# Mutating a minibinder against primosomal replication protein N

Target, primosomal replication protein N from Sphaerotilaceae: MNRVLLTAQLLERAVMRYTPAGLPALDVRLAHASQVEHAGQARQVSMEIHATAIGDVALELGRLAVGTTAEFTGFLGKQRHGKGVMLHISAFVSSPQSPELN

Starting binder, 69 residues: QEIDLSELNVSPDDTAELIYEKDDKTLFVIPGKDKNGNDGYLFTVRENGKSRFFWMYKYDEDKALSLLQ

Predicted complex (target, then binder):
């Protein structure tokens, strides 16, 4: 099983590209901030991650305004040209408006 | 020259160049290496939601365009 559900803000998008199979692809950077319970204690989580979408999801993601928060579903895999992991986006749903922090 | 994409060392993270788009047909190219490490070009013809893959050791635009027929 390799399934990730992550609420994150779209920070930036690269230019839409094409995979070797001729599918649209879009590389993005996401920001996540939350509080989770870990070992019985509250823990703050704040991170930025790289992600990519291919096919129709890439087209949909290309229409999402930068700064929008969404709920992403996907899986983790290696970064293509480096060390570490990235999120491979299978789907996302734009979040309903949340109370603004400021 | 038609091949299965699994015969090449390419990934969805690589970027192909669009070189022809008309009607319902698109043609892409990406330089690459075959399974023996020899340089060449992968051409991808996409039509009606399906992709067909062709390998050429030399870039030949006229021959690549003929793939759209």

The site centred on target residues Arg17 to Leu23, where two strands are joined by a turn at Pro20 and Ala21, and extended to target Ile54 and Arg80. The binder met it with a loop and the face of a β-sheet. All structures and binding outcomes here were computed, and none was checked by experiment. Each design was made from, and compared with, the best one so far, called the working design.

## Design 1: Thr15→Glu/Ala16→Trp

In the binder's loop, Thr15 rested against target Arg17, and Ala16 shared a backbone hydrogen bond with target Tyr18. The pair was predicted to weaken binding greatly and was dropped. No reliable bound arrangement emerged. Tryptophan may have crowded the paired backbones, though neither mutation was tried alone.

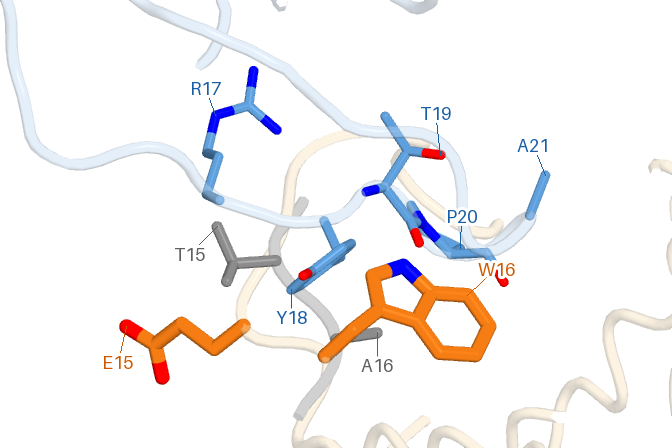
Thr15→Glu/Ala16→Trp overlaid on the earlier pose, with old side chains in gray, new ones in orange and target Arg17 to Ala21 in blue. Here and below, any dashes link polar atoms that lie close in one sampled model; the text follows the consensus of the predictions, so the two can differ.

## Design 2: Phe53→Val

Phe53, on the binder's fourth strand, touched target Ala21. Predicted binding was essentially unchanged, so phenylalanine stayed. Val53 made no lasting contact, but binder Leu5 reached target Ala21 and binder Asp14 hydrogen-bonded to target His81, perhaps offsetting the loss.

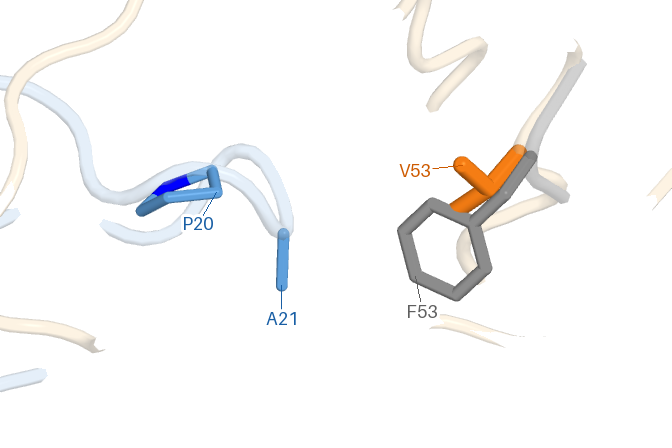
Phe53→Val beside target Pro20 and Ala21.

## Design 3: Ala16→Glu

This time Ala16, the backbone partner of target Tyr18, changed alone. Glutamate was predicted to weaken binding sharply and was not kept. The binder could not be placed with confidence. Both larger residues tried here fared badly, suggesting that the close approach of the backbones left little room.

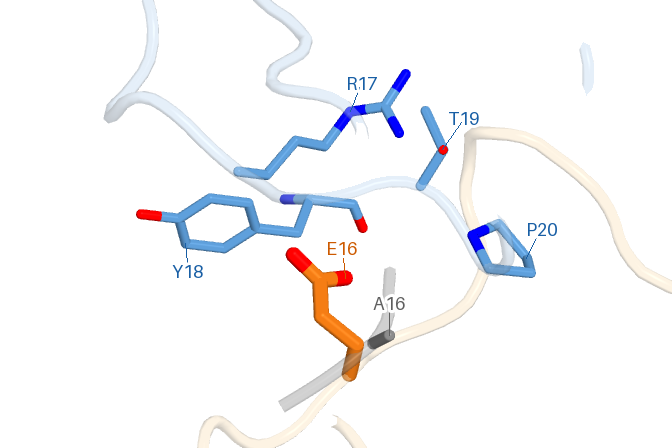
Ala16→Glu overlaid on the earlier pose, with target Arg17 to Pro20.

## Design 4: Asp14→Ile

Binder loop residue Asp14 lay against target Pro20 and made a backbone hydrogen bond to target Arg17. The mutation was predicted to weaken binding and was set aside. The modelled complex became uncertain, possibly because a branched, nonpolar side chain disturbed the loop's shape.

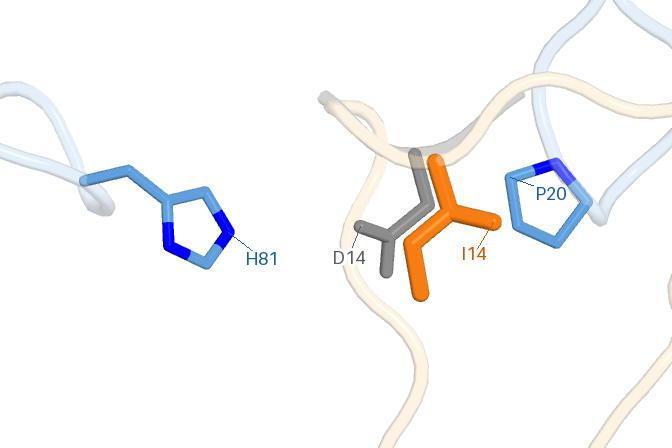
Asp14→Ile with target Pro20 and His81.

## Design 5: Pro12→Trp/Leu42→Met

Pro12, in the binder's loop, touched target Ile54 and made a backbone hydrogen bond to target Arg17. Leu42, on its third strand, only grazed target Pro20. Together the mutations were predicted to weaken binding, and neither was kept.

Trp12 contacted target Thr52, Ile54 and His88, Met42 settled against Pro20, and binder Asp13 gained a backbone hydrogen bond to target Arg80. However, position 12 lost its bond to Arg17. That loss, along with the loss of proline's rigidity, may have outweighed the added packing.

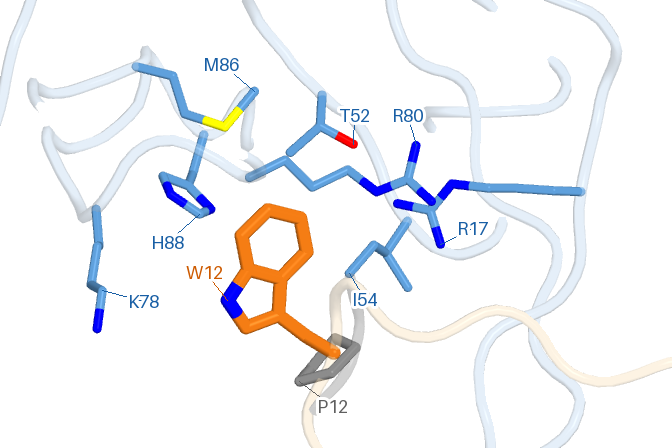
Pro12→Trp among target residues including Arg17, Thr52, Ile54 and His88.

## Design 6: Phe28→Ile

From the binder's second strand, Phe28 pressed against target Tyr18 and Gly22. Isoleucine was predicted to weaken binding severely and was discarded. No convincing complex formed. Glycine leaves the backbone exposed, and a flat ring probably covered that surface better than a branched chain could.

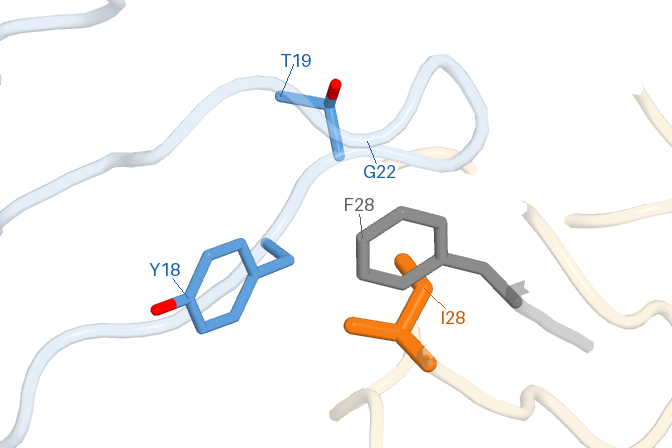
Phe28→Ile with target Tyr18, Thr19 and Gly22.

## Design 7: Phe28→Val/Arg46→Ala

Binder Phe28 covered target Tyr18 and Gly22, while Arg46, on the binder's third strand, lay along target Gly22 and Leu23. Shortening both was predicted to weaken binding greatly, leaving the working design unchanged. The binder found no dependable position, plausibly because the packing around Gly22 was stripped away. Arg46's share of the effect remained unknown.

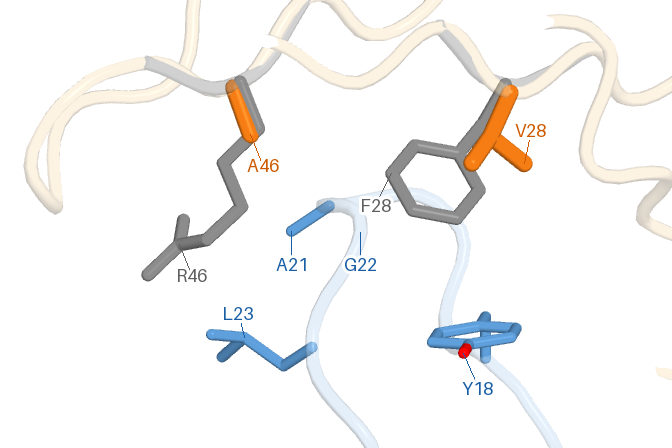
Phe28→Val/Arg46→Ala overlaid on the earlier pose, with target Tyr18, Ala21, Gly22 and Leu23.

## Design 8: Arg46→His/Ser51→Leu

Binder Arg46 contacted target Gly22 and Leu23, and Ser51, on the binder's fourth strand, hydrogen-bonded to the backbone of target Ala21. A large weakening of binding was predicted, so both mutations were dropped. The pose was again uncertain. Leucine lacks serine's hydroxyl and histidine lacks arginine's reach, and either could have mattered.

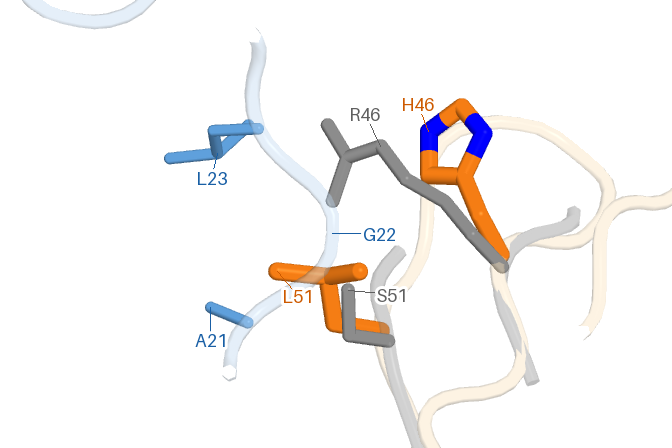
Arg46→His/Ser51→Leu overlaid on the earlier pose, with target Ala21, Gly22 and Leu23.

## Design 9: Asn9→Asp

Asn9 sat in the binder's loop without a consistent target contact. Aspartate was predicted to strengthen binding, and this became the working design. Asp9 formed a salt bridge with target Arg80, and binder Asp14 gained a hydrogen bond to target His81. Asparagine and aspartate are nearly the same shape, so the new negative charge was the likely cause.

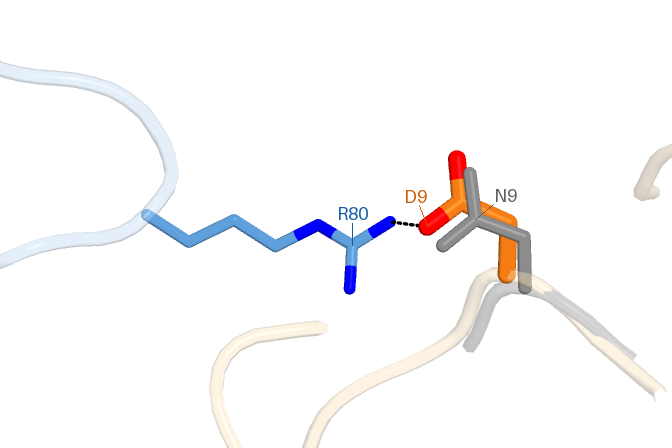
Asn9→Asp with target Arg80.

## Design 10: Ile30→Leu/Gly32→Ile

On the binder's second strand, Ile30 just brushed target Pro20, and Gly32 had no stable contact. The pair was predicted to strengthen binding, and both were carried forward. Leu30 now packed against Pro20, perhaps because leucine branches farther from the backbone. Ile32 made no lasting target contact but may have steadied the strand, so the credit could not be divided.

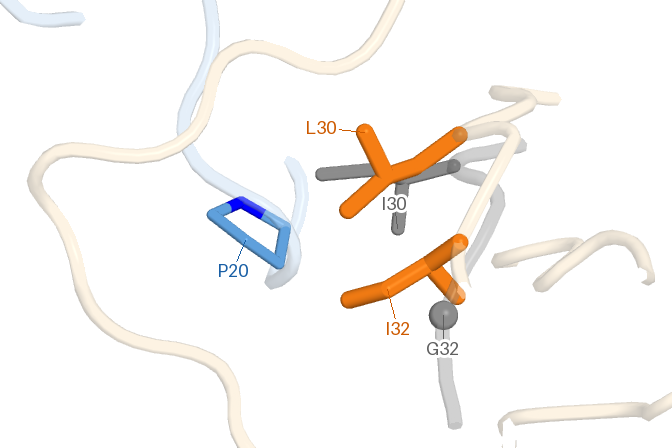
Ile30→Leu/Gly32→Ile with target Pro20.

## Design 11: Phe28→Glu

Binder Phe28 still lay over target Tyr18 and Gly22. Its replacement was predicted to weaken binding drastically and was not adopted. No trustworthy pose resulted. With isoleucine and the valine-containing design also faring badly, loss of the ring seemed a better explanation than charge alone.

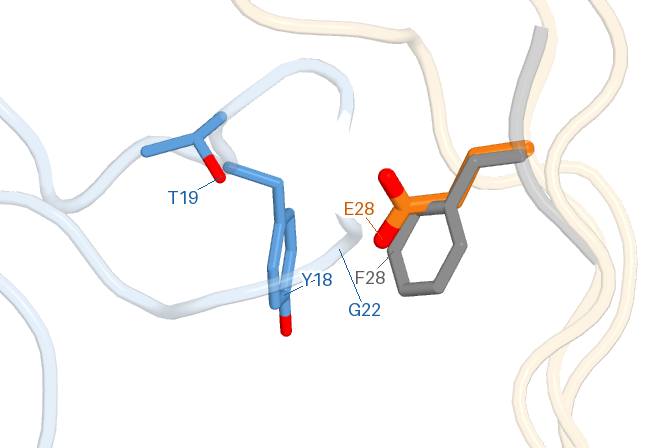
Phe28→Glu overlaid on the earlier pose, with target Tyr18, Thr19 and Gly22.

## Design 12: Asp13→Leu

In the working design, binder loop residue Asp13 hydrogen-bonded to the backbone of target Arg80. Leucine was predicted to strengthen binding and was kept.

Leu13 nestled against target Thr52, Arg80, Met86 and His88. Arg80 also gained a backbone hydrogen bond with binder Asp9 and a salt bridge with binder Asp14, although it lost contact with binder Ser11, and Asp14 lost its bond to target His81. Covering this partly nonpolar patch was probably worth more than the contacts given up.

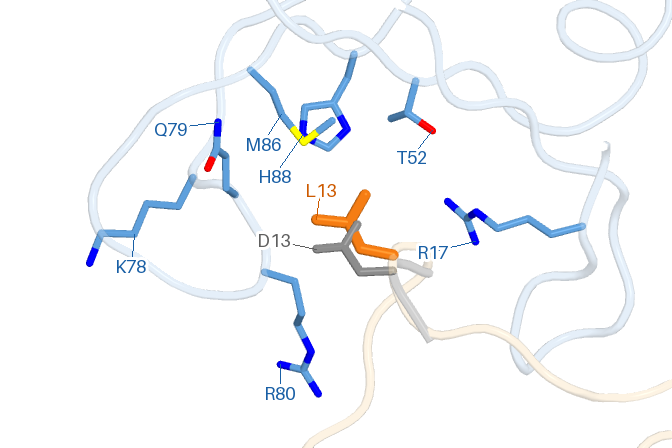
Asp13→Leu among target residues including Thr52, Arg80, Met86 and His88.

## Design 13: Leu13→Asp/Glu21→Lys

Binder Leu13 touched target Thr52, Arg80, Met86 and His88, whereas Glu21, on the binder's first strand, had no regular target partner. The combination was predicted to weaken binding greatly and was dropped. Asp13 only skimmed target Arg17, Lys78, Gln79 and Arg80, and Lys21 made no steady contact. Losing leucine's packing probably contributed, but the contacts did not explain any further cost from lysine.

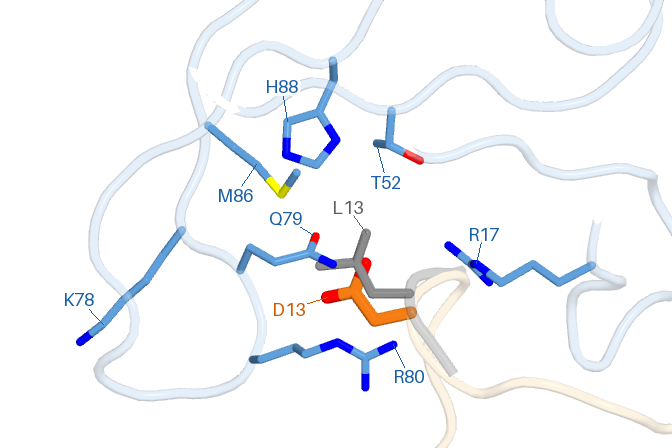
Leu13→Asp among target residues including Arg17, Lys78, Gln79 and Arg80.

## Design 14: Ser11→Asn/Asp14→Glu

Binder Ser11 lightly touched target Pro20 and Arg80. In the same loop, Asp14 engaged target Arg17 by a backbone hydrogen bond, Pro20 by packing and Arg80 by a salt bridge. These mutations were predicted to weaken binding sharply, and the working design stood.

Glu14 kept only the Pro20 contact, and Asn11 merely grazed Pro20. Binder Leu13 gained a backbone hydrogen bond to Arg17, but binder Pro12 lost its own, and binder Asp9 lost its hydrogen bond and salt bridge with Arg80. The longer side chains seem to have shifted the loop, even with charge preserved.

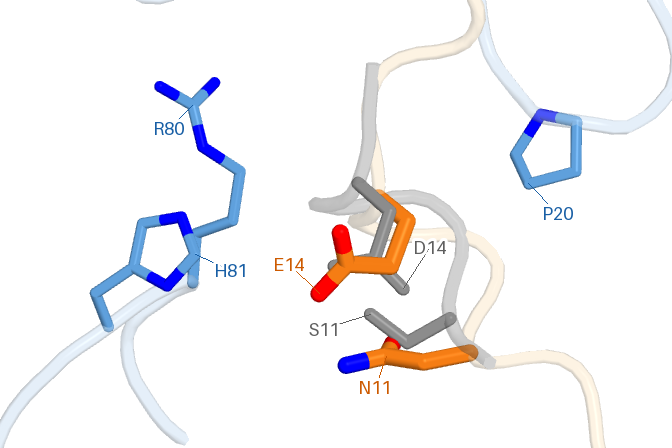
Ser11→Asn/Asp14→Glu with target Pro20, Arg80 and His81.

## Design 15: Leu18→Pro

Leu18, on the binder's first strand, leaned on target Tyr18. Proline was predicted to weaken binding severely and was discarded. The binder had no well-defined placement. Proline lacks a backbone NH and may have disrupted the strand, besides removing leucine's packing.

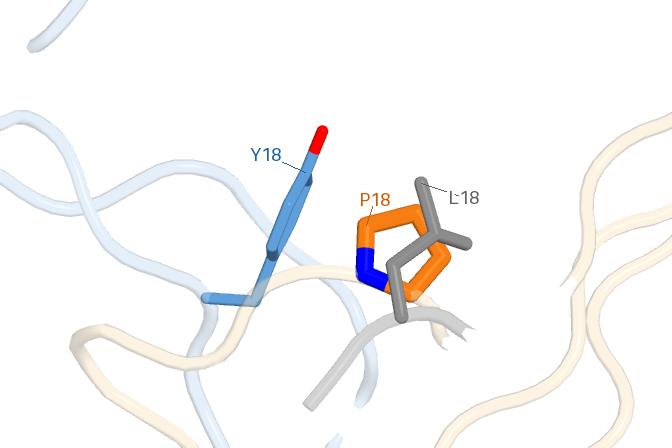
Leu18→Pro overlaid on the earlier pose, with target Tyr18.

## Design 16: Leu18→Ala

Here the same binder leucine, resting on target Tyr18, was trimmed to a methyl group. This too was predicted to weaken binding greatly, so leucine stayed. No reliable complex emerged. Since alanine retains the backbone NH, the missing side chain was the likelier common cause of both results.

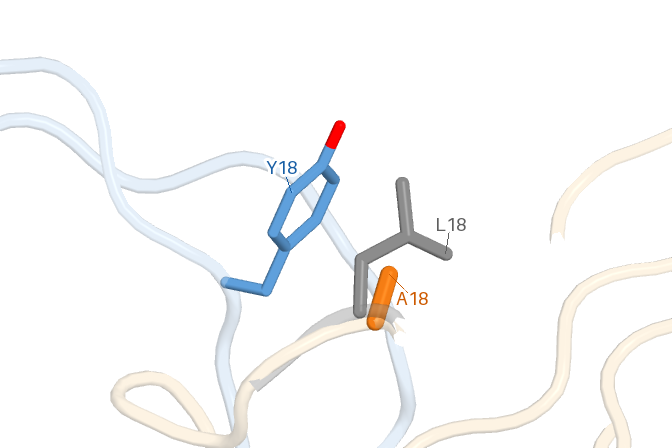
Leu18→Ala overlaid on the earlier pose, with target Tyr18.

## What the target wants from a binder

The best was design 12, carrying Asn9→Asp/Asp13→Leu/Ile30→Leu/Gly32→Ile, which together were predicted to strengthen binding greatly over the start.

Final binder: QEIDLSELDVSPLDTAELIYEKDDKTLFVLPIKDKNGNDGYLFTVRENGKSRFFWMYKYDEDKALSLLQ

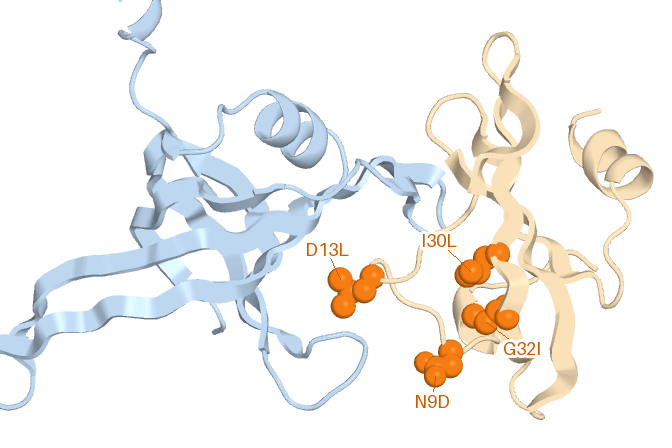
The final complex, with the target in pale blue, the binder in pale orange and side chains that differ from the start as orange spheres.

The predictions favored close packing around the target's Tyr18 to Leu23 turn. On the binder, that meant an aromatic ring at 28, leucine at 18, a small residue at 16, and Leu30 together with Ile32. Binder Thr44 and Ser51 supplied hydrogen bonds to the turn's backbone and Arg46 lay alongside, though none was tested alone. Binder position 53 tolerated valine.

Near target Arg80, they favored a binder loop with aspartates at 9 and 14 for salt bridges, leucine at 13 for packing, and Pro12 retained. They argued against enlarging binder Ala16, shrinking Leu18, removing the ring at 28, or making loop changes that sacrifice the bonds to target Arg17 and Arg80, even when the mutations look conservative.